# A nanobody against a Microbacterium DUF6907 protein

The target was a DUF6907 domain-containing protein from an unclassified Microbacterium.

Target sequence, possibly a single domain of the protein: MTLTNGRIDAPCPVWCTGDHDASKDRRLTHRSNPAAVAAVERRGRLEDGPSIAVTVDLIVGLEQSHSELWVWLGPEDDASRGMAISFESAQRLSRALAQTLESAQQS

Starting nanobody, numbered sequentially rather than by an antibody scheme: QVQLQESGGGLVQAGGSLRLSCAASGSTISGYTPGWYRQAPGKQREFVAISKIGGTDYAGSVKGRFTISRDNAKNTVYLQMNSLEPEDTAVYYCNVQRPGLNYWGQGTQVTVSA

Here is the predicted structure of the unmutated complex.
Amino acid sequence: MTLTNGRIDAPCPVWCTGDHDASKDRRLTHRSNPAAVAAVERRGRLEDGPSIAVTVDLIVGLEQSHSELWVWLGPEDDASRGMAISFESAQRLSRALAQTLESAQQS
Amino acid sequence: QVQLQESGGGLVQAGGSLRLSCAASGSTISGYTPGWYRQAPGKQREFVAISKIGGTDYAGSVKGRFTISRDNAKNTVYLQMNSLEPEDTAVYYCNVQRPGLNYWGQGTQVTVSA
Repeated sequence: MTLTNGRIDAPCPVWCTGDHDASKDRRLTHRSNPAAVAAVERRGRLEDGPSIAVTVDLIVGLEQSHSELWVWLGPEDDASRGMAISFESAQRLSRALAQTLESAQQS
Repeated sequence: QVQLQESGGGLVQAGGSLRLSCAASGSTISGYTPGWYRQAPGKQREFVAISKIGGTDYAGSVKGRFTISRDNAKNTVYLQMNSLEPEDTAVYYCNVQRPGLNYWGQGTQVTVSA
């Protein structure tokens, strides 16, 4: 029985690592392995002259608790610059990014 | 919610070795990025090591001497410290993070005598 406490009677989503701490958490949270994107980040404002470019690993992952699906994304080594957004928001972001990149290529 | 508890600190002579352990509870750490930081008396907390998806990074002062690792089955993060120097004396803090979430341990004292 999968009462309101989130205990599993159903299988994990296919993206879930299965690495749950059931002994400490009566609510089961499913988490993906993060995907990593090697990126070059510009630090500083463009209008302030030459900017500093640094490498960063951006990560994206899934988390589900209480049937709520979230996407966390941001720099791997700086949690304060990241966020968790709803799955639907992540879908809108993905489409907006694609459209923006397409616009830059059509000049 | 993740709780972190460091252990393995202590007094060691210069040139010696210690292994710090950081036991996590409350949730698994498999989706987080673990790291180690340290704070010497009168100084700001500084980066020591981080275990990222693409590999590990170290502060220049410890590179080649310290090794971060993890054992997800034991929900534990380690810092192997070799060739210790008096300048390594500090409280060492375990950290696990991901975008939007950051957890710290309470720290363990490492003292390296000349």

All structures and outcomes here were computed predictions, and none was measured in an assay.

## The contact with target Glu76

The first candidate carried T33S, and its predicted affinity went down. In the binder's CDR1, Thr33 had both hydrogen-bonded to target Glu76 and packed against it. Serine, which has the hydroxyl but lacks the methyl group, kept only the hydrogen bond. Binder Ile53 also lost contact with target Ala36, and binder Asp57 came close to the similarly charged target Asp77. The methyl may therefore have helped to seat the neighboring CDR2. The starting sequence remained the working design.

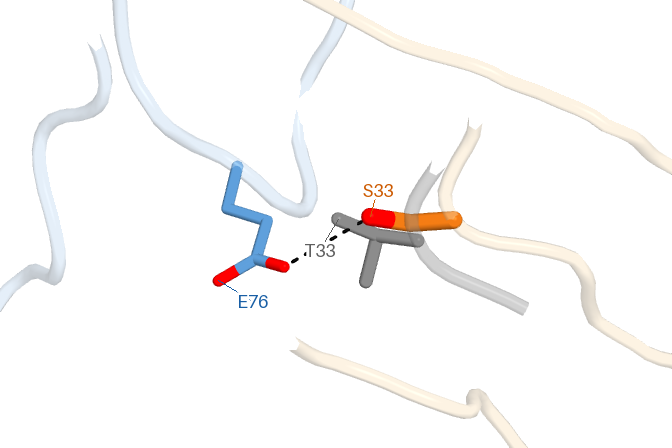
T33S beside target Glu76, with the old side chain in gray, the new one in orange and target residues in blue. Dashes in these pictures mark polar contacts in a single prediction; the text counts only contacts that most of the models share.

The predicted affinity conferred by T33S together with G100H fell far short of the working design's. No reliable bound arrangement emerged, so the new contacts could not be read. Gly100, in the binder's CDR3, had formed a main-chain hydrogen bond with target Ala79. Because T33S alone had cost less, the bulky histidine ring probably added to the damage, perhaps by crowding this close approach of backbones. Neither replacement was kept.

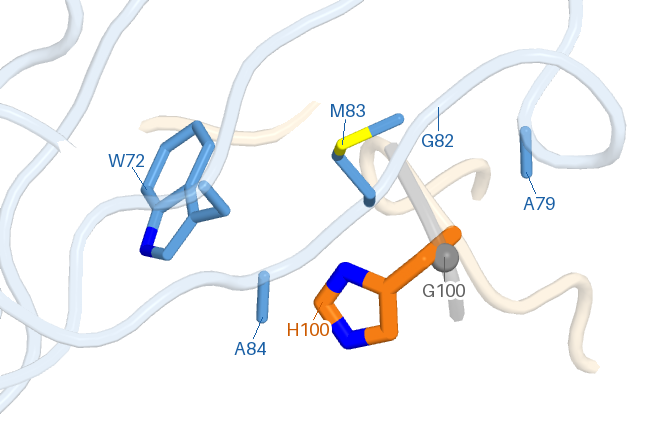
G100H laid onto the earlier design's pose, near target Trp72, Ala79, Gly82, Met83 and Ala84.

## Around target Arg31 and Trp72

The binder was next modified through S27D and R98T, and its predicted affinity fell. In CDR1, Asp27 turned the hydrogen bond between Ser27 and target Arg31 into a salt bridge. In CDR3, Thr98 still lay against target Trp72 and removed the like-charge approach of Arg98 to target Arg31, while binder Tyr32 gained contact with that arginine. Threonine, however, could not reproduce the salt bridge from Arg98 to target Glu63. That loss may have outweighed the gains, although the pair did not separate the effects. It was set aside.

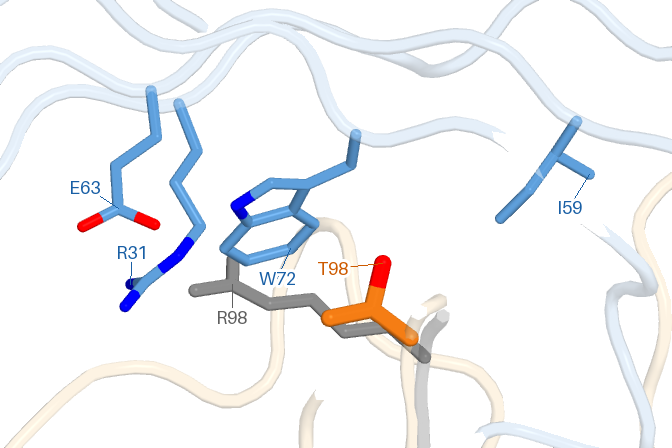
R98T with target Arg31, Ile59, Glu63 and Trp72.

Engineered into the working design, G31N and G100D left predicted binding about the same. Binder Gly31 had only grazed target Trp72, whereas Asn31 rested against target Arg31. Binder Asp100 preserved the main-chain bond to target Ala79 and added packing on Met83, so position 100 could accept a side chain. Meanwhile, binder Ser27 lost its bond to target Arg31, and binder Thr28 no longer packed against target His20. Gains and losses may have cancelled, and the working design stayed as it was.

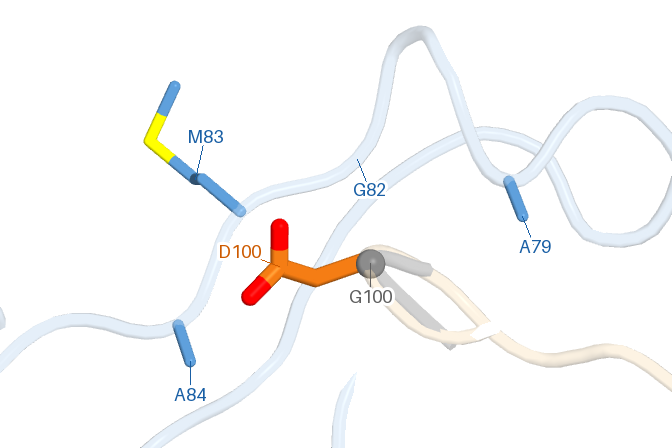
G100D with target Ala79, Gly82, Met83 and Ala84.

For the candidate carrying R98Q alone, the predicted affinity was lower. Glutamine retained the packing on target Trp72 but, being neutral, formed no salt bridge with Glu63. In CDR1, binder Tyr32 gained contact with target Arg31, and Thr28 exchanged its packing on target His20 for a backbone bond to Ser23. Both neutral residues tried at position 98 had thus kept Trp72 and lost Glu63, which suggested that the salt bridge was worth the repulsion from target Arg31. Arg98 was retained.

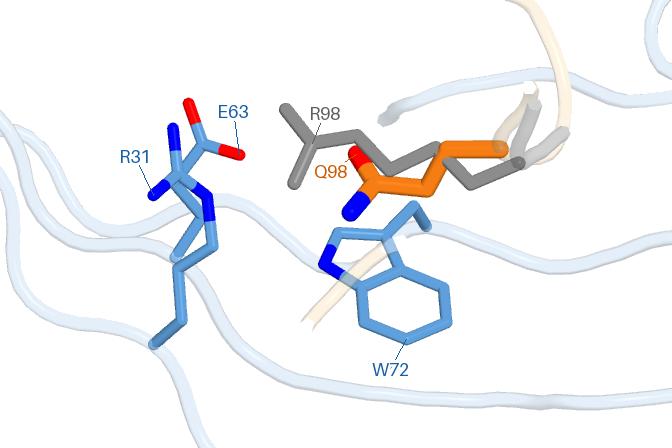
R98Q with target Arg31, Glu63 and Trp72.

## The two ends of CDR1

The affinity computed for G26E with T33S trailed that of the working design. Binder Gly26 had hardly reached target Asp21, and its replacement formed a salt bridge with target Lys24. Exposed ion pairs often contribute little, since water competes for both partners. Ser33 this time kept both its hydrogen bond and its packing with target Glu76, so lost packing there could not be the whole explanation for serine's results. What recurred was the approach of binder Asp57 to target Asp77, a possible source of repulsion. The candidate was dropped.

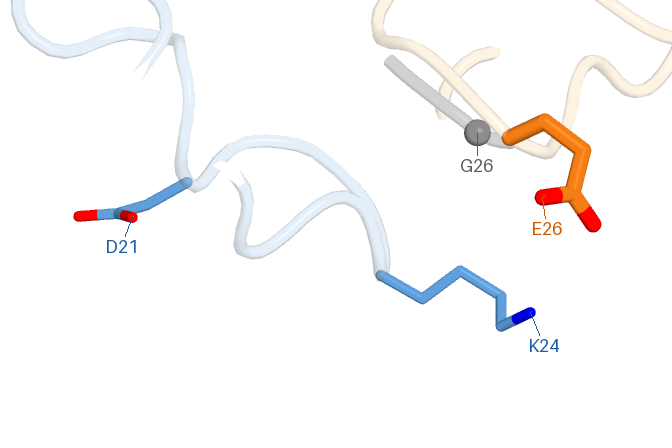
G26E with target Asp21 and Lys24.

## CDR3 and CDR2 along the target's strands and adjoining loop

With the binder modified through S30G and P99G, predicted affinity fell steeply, and the complex could not be modelled with confidence. Binder Ser30 had hydrogen-bonded to and packed against target Asp19. Pro99, in CDR3, had nestled among target Ile59, Trp72, Leu73, Gly74 and Gly82. Glycine removes both side chains and makes a backbone more flexible, so either replacement could have unsettled the interface. Both were discarded.

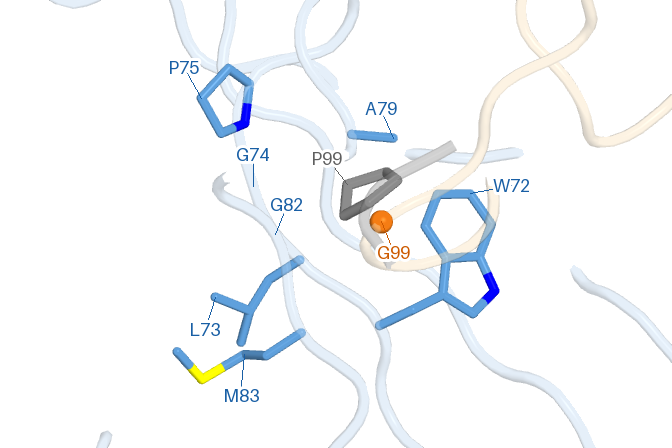
P99G with target Trp72, Leu73, Gly74, Pro75, Ala79, Gly82 and Met83.

Introduced together, G31W and P99H greatly loosened predicted binding, again without a trustworthy bound structure. Tryptophan put a large ring where binder Gly31 had only brushed target Trp72. Histidine put a larger, polar ring in the mostly nonpolar site occupied by Pro99, and removed proline's constraint on the loop. Crowding was plausible at either position, and the working design was unchanged.

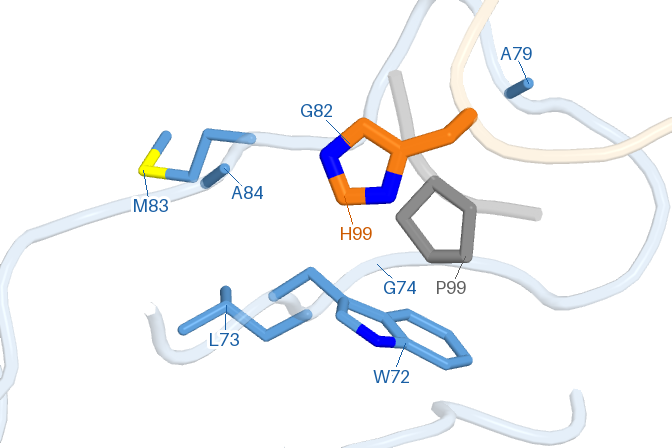
P99H with target Trp72, Leu73, Gly74, Ala79, Gly82, Met83 and Ala84.

The candidate combining T33S and I50R registered a large drop in predicted affinity. Ile50, in the binder's CDR2, had packed against target Asp77, next to the Glu76 held by Thr33. Arginine might seem a natural partner for this acidic loop, but no dependable pose was found. Since the drop exceeded that for T33S alone, the long, charged side chain probably fitted poorly in the space isoleucine had filled. The pair was not adopted.

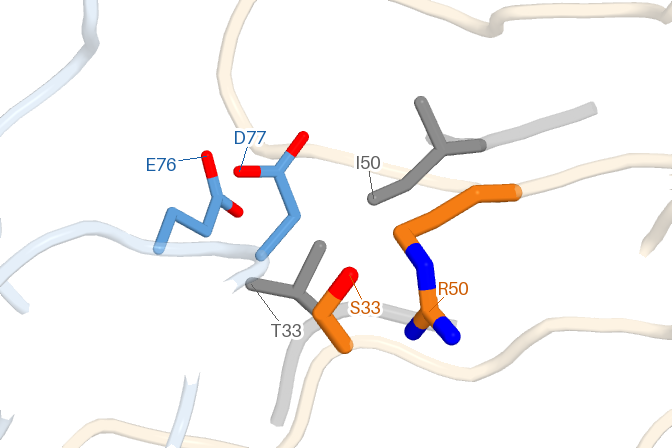
T33S and I50R with target Glu76 and Asp77.

## CDR1 against the target's Asp19 to Asp21 loop

The predicted affinity conferred by S27A and G31N exceeded that of the working design. Binder Ala27 gave up the serine's hydrogen bond to target Arg31 and only skimmed Asp21. Binder Asn31, in place of a glycine with little contact, hydrogen-bonded to the backbone of target Asp19 and to Asp21, and packed against Asp19 and Arg31. Binder Thr28 traded packing on target His20 for a bond to its backbone, and binder Tyr32 gained a bond to target Asp21.

A neutral amide can donate hydrogen bonds to an acidic loop without adding negative charge, which offered a likely explanation. Yet Asn31 had not formed this network when paired with G100D, so the credit belonged to the present combination. It became the working design.

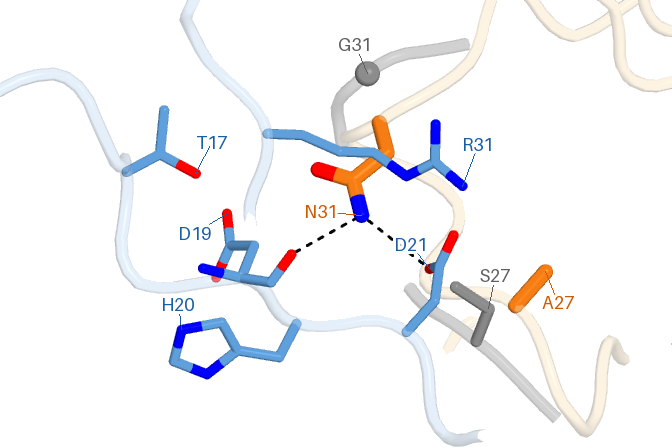
G31N and S27A with target Thr17, Asp19, His20, Asp21 and Arg31.

The new working design was modified through T28I, and its predicted affinity held steady. Isoleucine lost the threonine's hydrogen bond to the backbone of target His20 but packed against that residue instead. The packing on target Asp19 and the bond from the binder's backbone to Asp21 both persisted. The hydroxyl therefore appeared dispensable, but with no clear gain, Thr28 stayed.

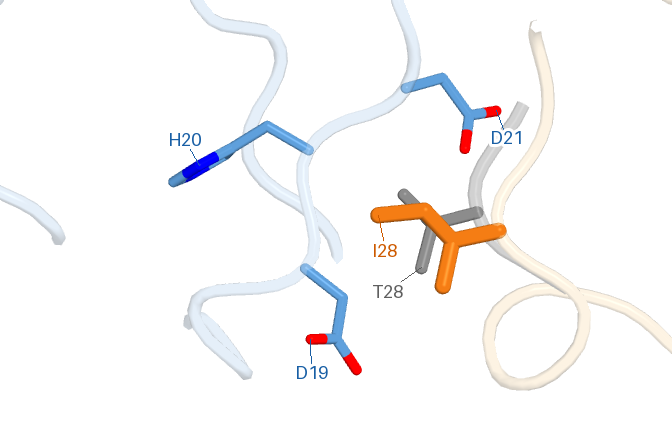
T28I with target Asp19, His20 and Asp21.

Built into the working design, T28I and N31D weakened predicted binding. Binder Ile28 lay against target Asp19 and Ser23, without the backbone bond to Asp21. Binder Asp31 formed a salt bridge with target Arg31, but it lost the asparagine's hydrogen bonds and placed a negative charge near target Asp19. The bond from binder Tyr32 to target Asp21 also disappeared. As T28I alone had been neutral, N31D was the likelier cause: aspartate resembles asparagine in shape but lacks its hydrogen-bond donor. Neither was carried forward.

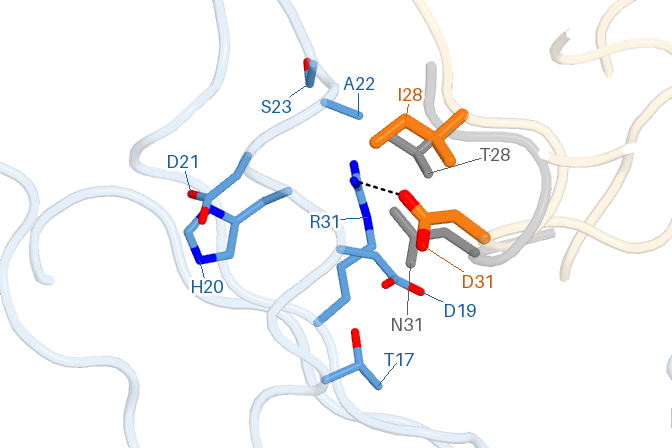
T28I and N31D with target Thr17, Asp19, His20, Asp21, Ala22, Ser23 and Arg31.

For the candidate with T28A and T33H, predicted affinity was sharply down, and the binder could not be placed reliably. Alanine shortened the side chain that had touched target Asp19 and bonded to His20. Histidine substituted a ring for the compact threonine against target Glu76. The earlier sensitivity of binder position 33 made T33H the stronger suspect, though neither was tested alone. Both threonines remained.

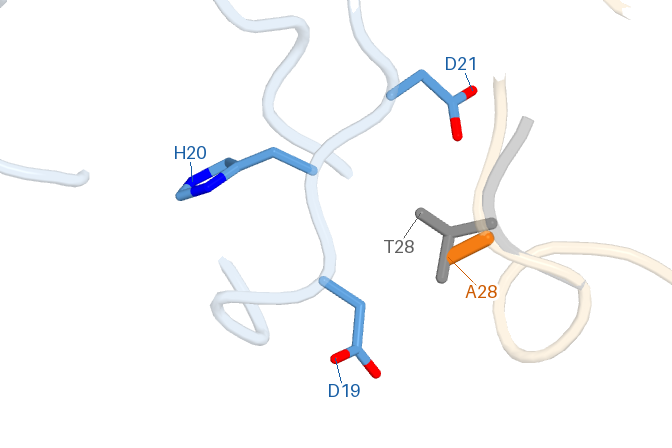
T28A laid onto the earlier design's pose, beside target Asp19, His20 and Asp21.

The affinity predicted for A27S with N31D was below that of the working design. Binder Ser27 made only glancing contact with target Arg31 and did not recover its original hydrogen bond. Binder Asp31 again paired with that arginine, and again the asparagine's bonds to target Asp19 and Asp21 were lost. So were the bonds from binder Thr28 to target His20 and Asp21, and from Tyr32 to Asp21. In both aspartate candidates, the salt bridge seemed a poor exchange for the hydrogen-bond network. Ala27 and Asn31 were kept.

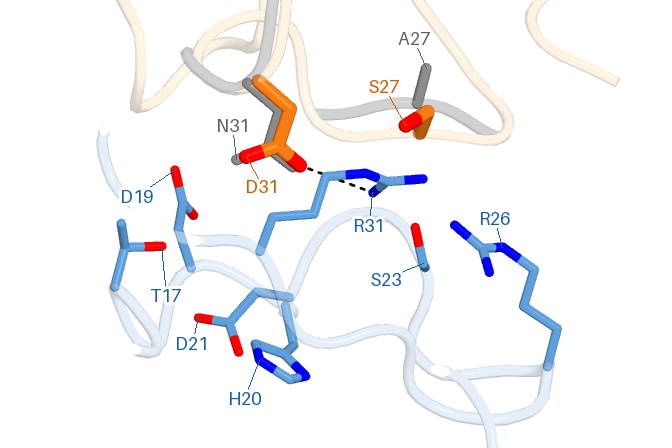
N31D and A27S with target Thr17, Asp19, His20, Asp21, Ser23, Arg26 and Arg31.

## CDR2 beside target Ala36 and Ala38

When the binder was modified through G54L, its predicted affinity rose. Gly54, in CDR2, had made no consistent contact with the target. Leucine reached strand residues Ala36, Ala38 and Asp57, extending the patch already covered by binder Ile53. Alanines leave room for a larger nonpolar partner, and burying this surface probably supplied the gain. No other replacement was involved, so the effect could be assigned to Leu54, which joined the working design.

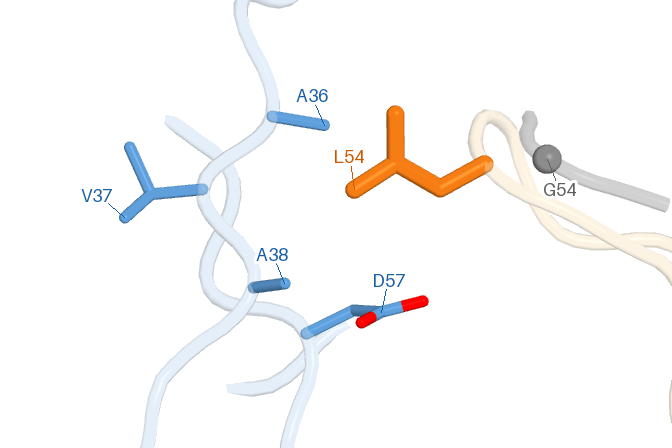
G54L with target Ala36, Val37, Ala38 and Asp57.

## Contacts across CDR1, CDR2 and CDR3

Engineered into the working design, T28I and N102S tightened predicted binding. Binder Ile28 kept the packing on target Asp19 and the backbone bond to Asp21, while losing the bond to His20. In CDR3, Asn102 had rested on target Ala79, which the smaller serine scarcely reached. These reduced contacts did not explain the improvement. T28I had been neutral before Leu54 was present, which hinted at a role for N102S without isolating it. Both were carried forward.

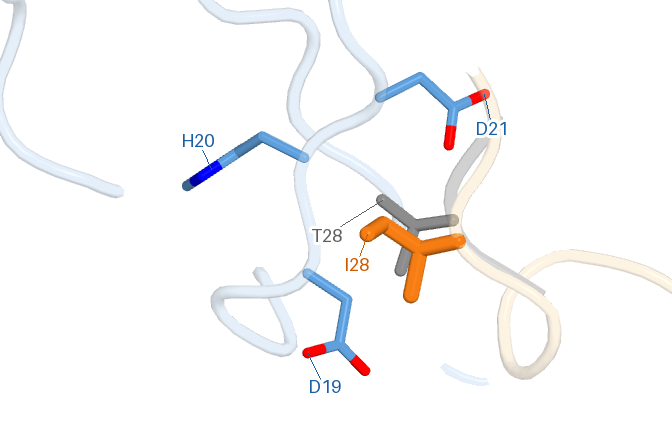
T28I with target Asp19, His20 and Asp21.

The candidate bearing K52S and P99I showed a steep decline in predicted affinity and gave no credible bound structure. Serine could not supply the salt bridge from binder Lys52 to target Asp57, and was probably too short to keep its packing on Glu76. Isoleucine kept binder position 99 nonpolar but lacked proline's compact ring. Every candidate that replaced Pro99 had fared far worse, although each also carried a second replacement. Lys52 and Pro99 stayed.

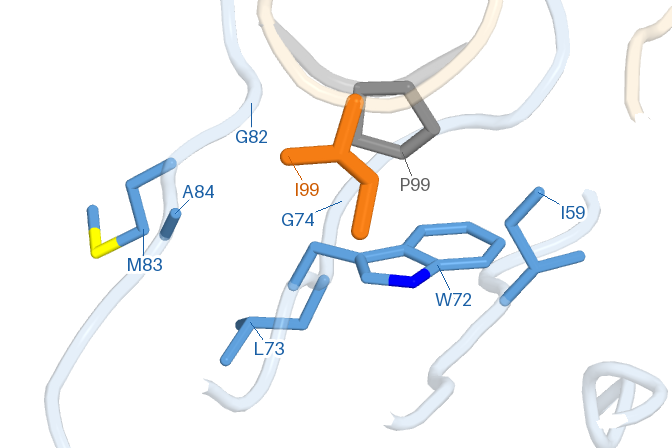
P99I laid onto the earlier design's pose, among target Ile59, Trp72, Leu73, Gly74, Gly82, Met83 and Ala84.

The predicted affinity conferred by I28K roughly equalled that of the working design. Like isoleucine, lysine packed against target Asp19 and bonded through its backbone to Asp21. It formed no salt bridge despite the nearby acids. The shared contacts at binder position 28 thus seemed to need little specific side-chain chemistry, and Ile28 was retained.

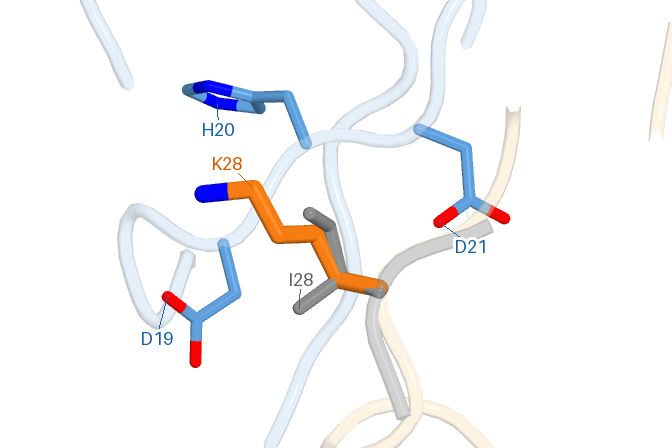
I28K with target Asp19, His20 and Asp21.

## What this target wants from a binder

The best design carried S27A, T28I, G31N, G54L and N102S. Its interface was modelled with confidence, and its predicted binding was far better than that of the starting nanobody.

Final sequence: QVQLQESGGGLVQAGGSLRLSCAASGAIISNYTPGWYRQAPGKQREFVAISKILGTDYAGSVKGRFTISRDNAKNTVYLQMNSLEPEDTAVYYCNVQRPGLSYWGQGTQVTVSA

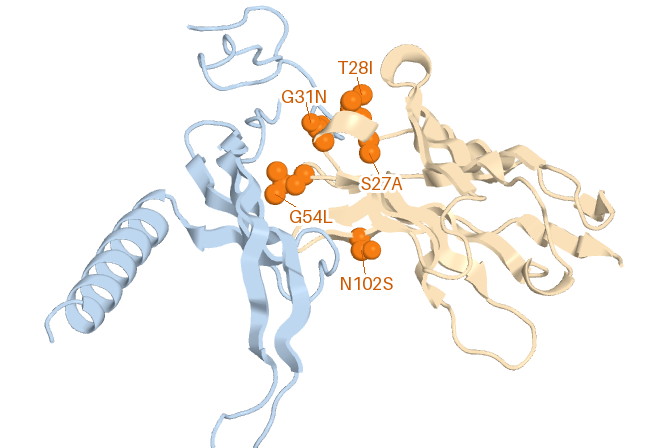
The whole final complex, with the target in pale blue, the binder in pale orange and the side chains that differ from the start as orange spheres.

Against the target's acidic Asp19 to Asp21 loop, the predictions favored neutral hydrogen-bond donors in CDR1: Ser30, Asn31 and Tyr32, with alanine at position 27. Binder position 28 accepted threonine, isoleucine or lysine, whereas position 33 did best with threonine against target Glu76.

In CDR2, they favored nonpolar packing, with Ile50 on target Asp77, Ile53 on Pro34 and Ala36, and Leu54 across Ala36 and Ala38. Binder Lys52 supplied a positive charge for target Asp57. In CDR3, the favored arrangement had Pro99 in the site beside target Ile59 and Trp72, and Arg98 paired with target Glu63. Binder Gln97, never varied, bonded to the backbone of target Asp78 and Ala79, while position 100 met Ala79 through its main chain.

The predictions argued against neutral replacements for Arg98, serine at 33 and aspartate at 31. From paired replacements only, they also warned against disturbing Pro99 or Lys52 and against bulky residues at 31, 33, 50 or 100. No candidate that gained a salt bridge improved predicted binding. The predictions instead favored keeping the existing ion pairs, extending hydrogen bonds to the acidic loop and covering unused nonpolar surface.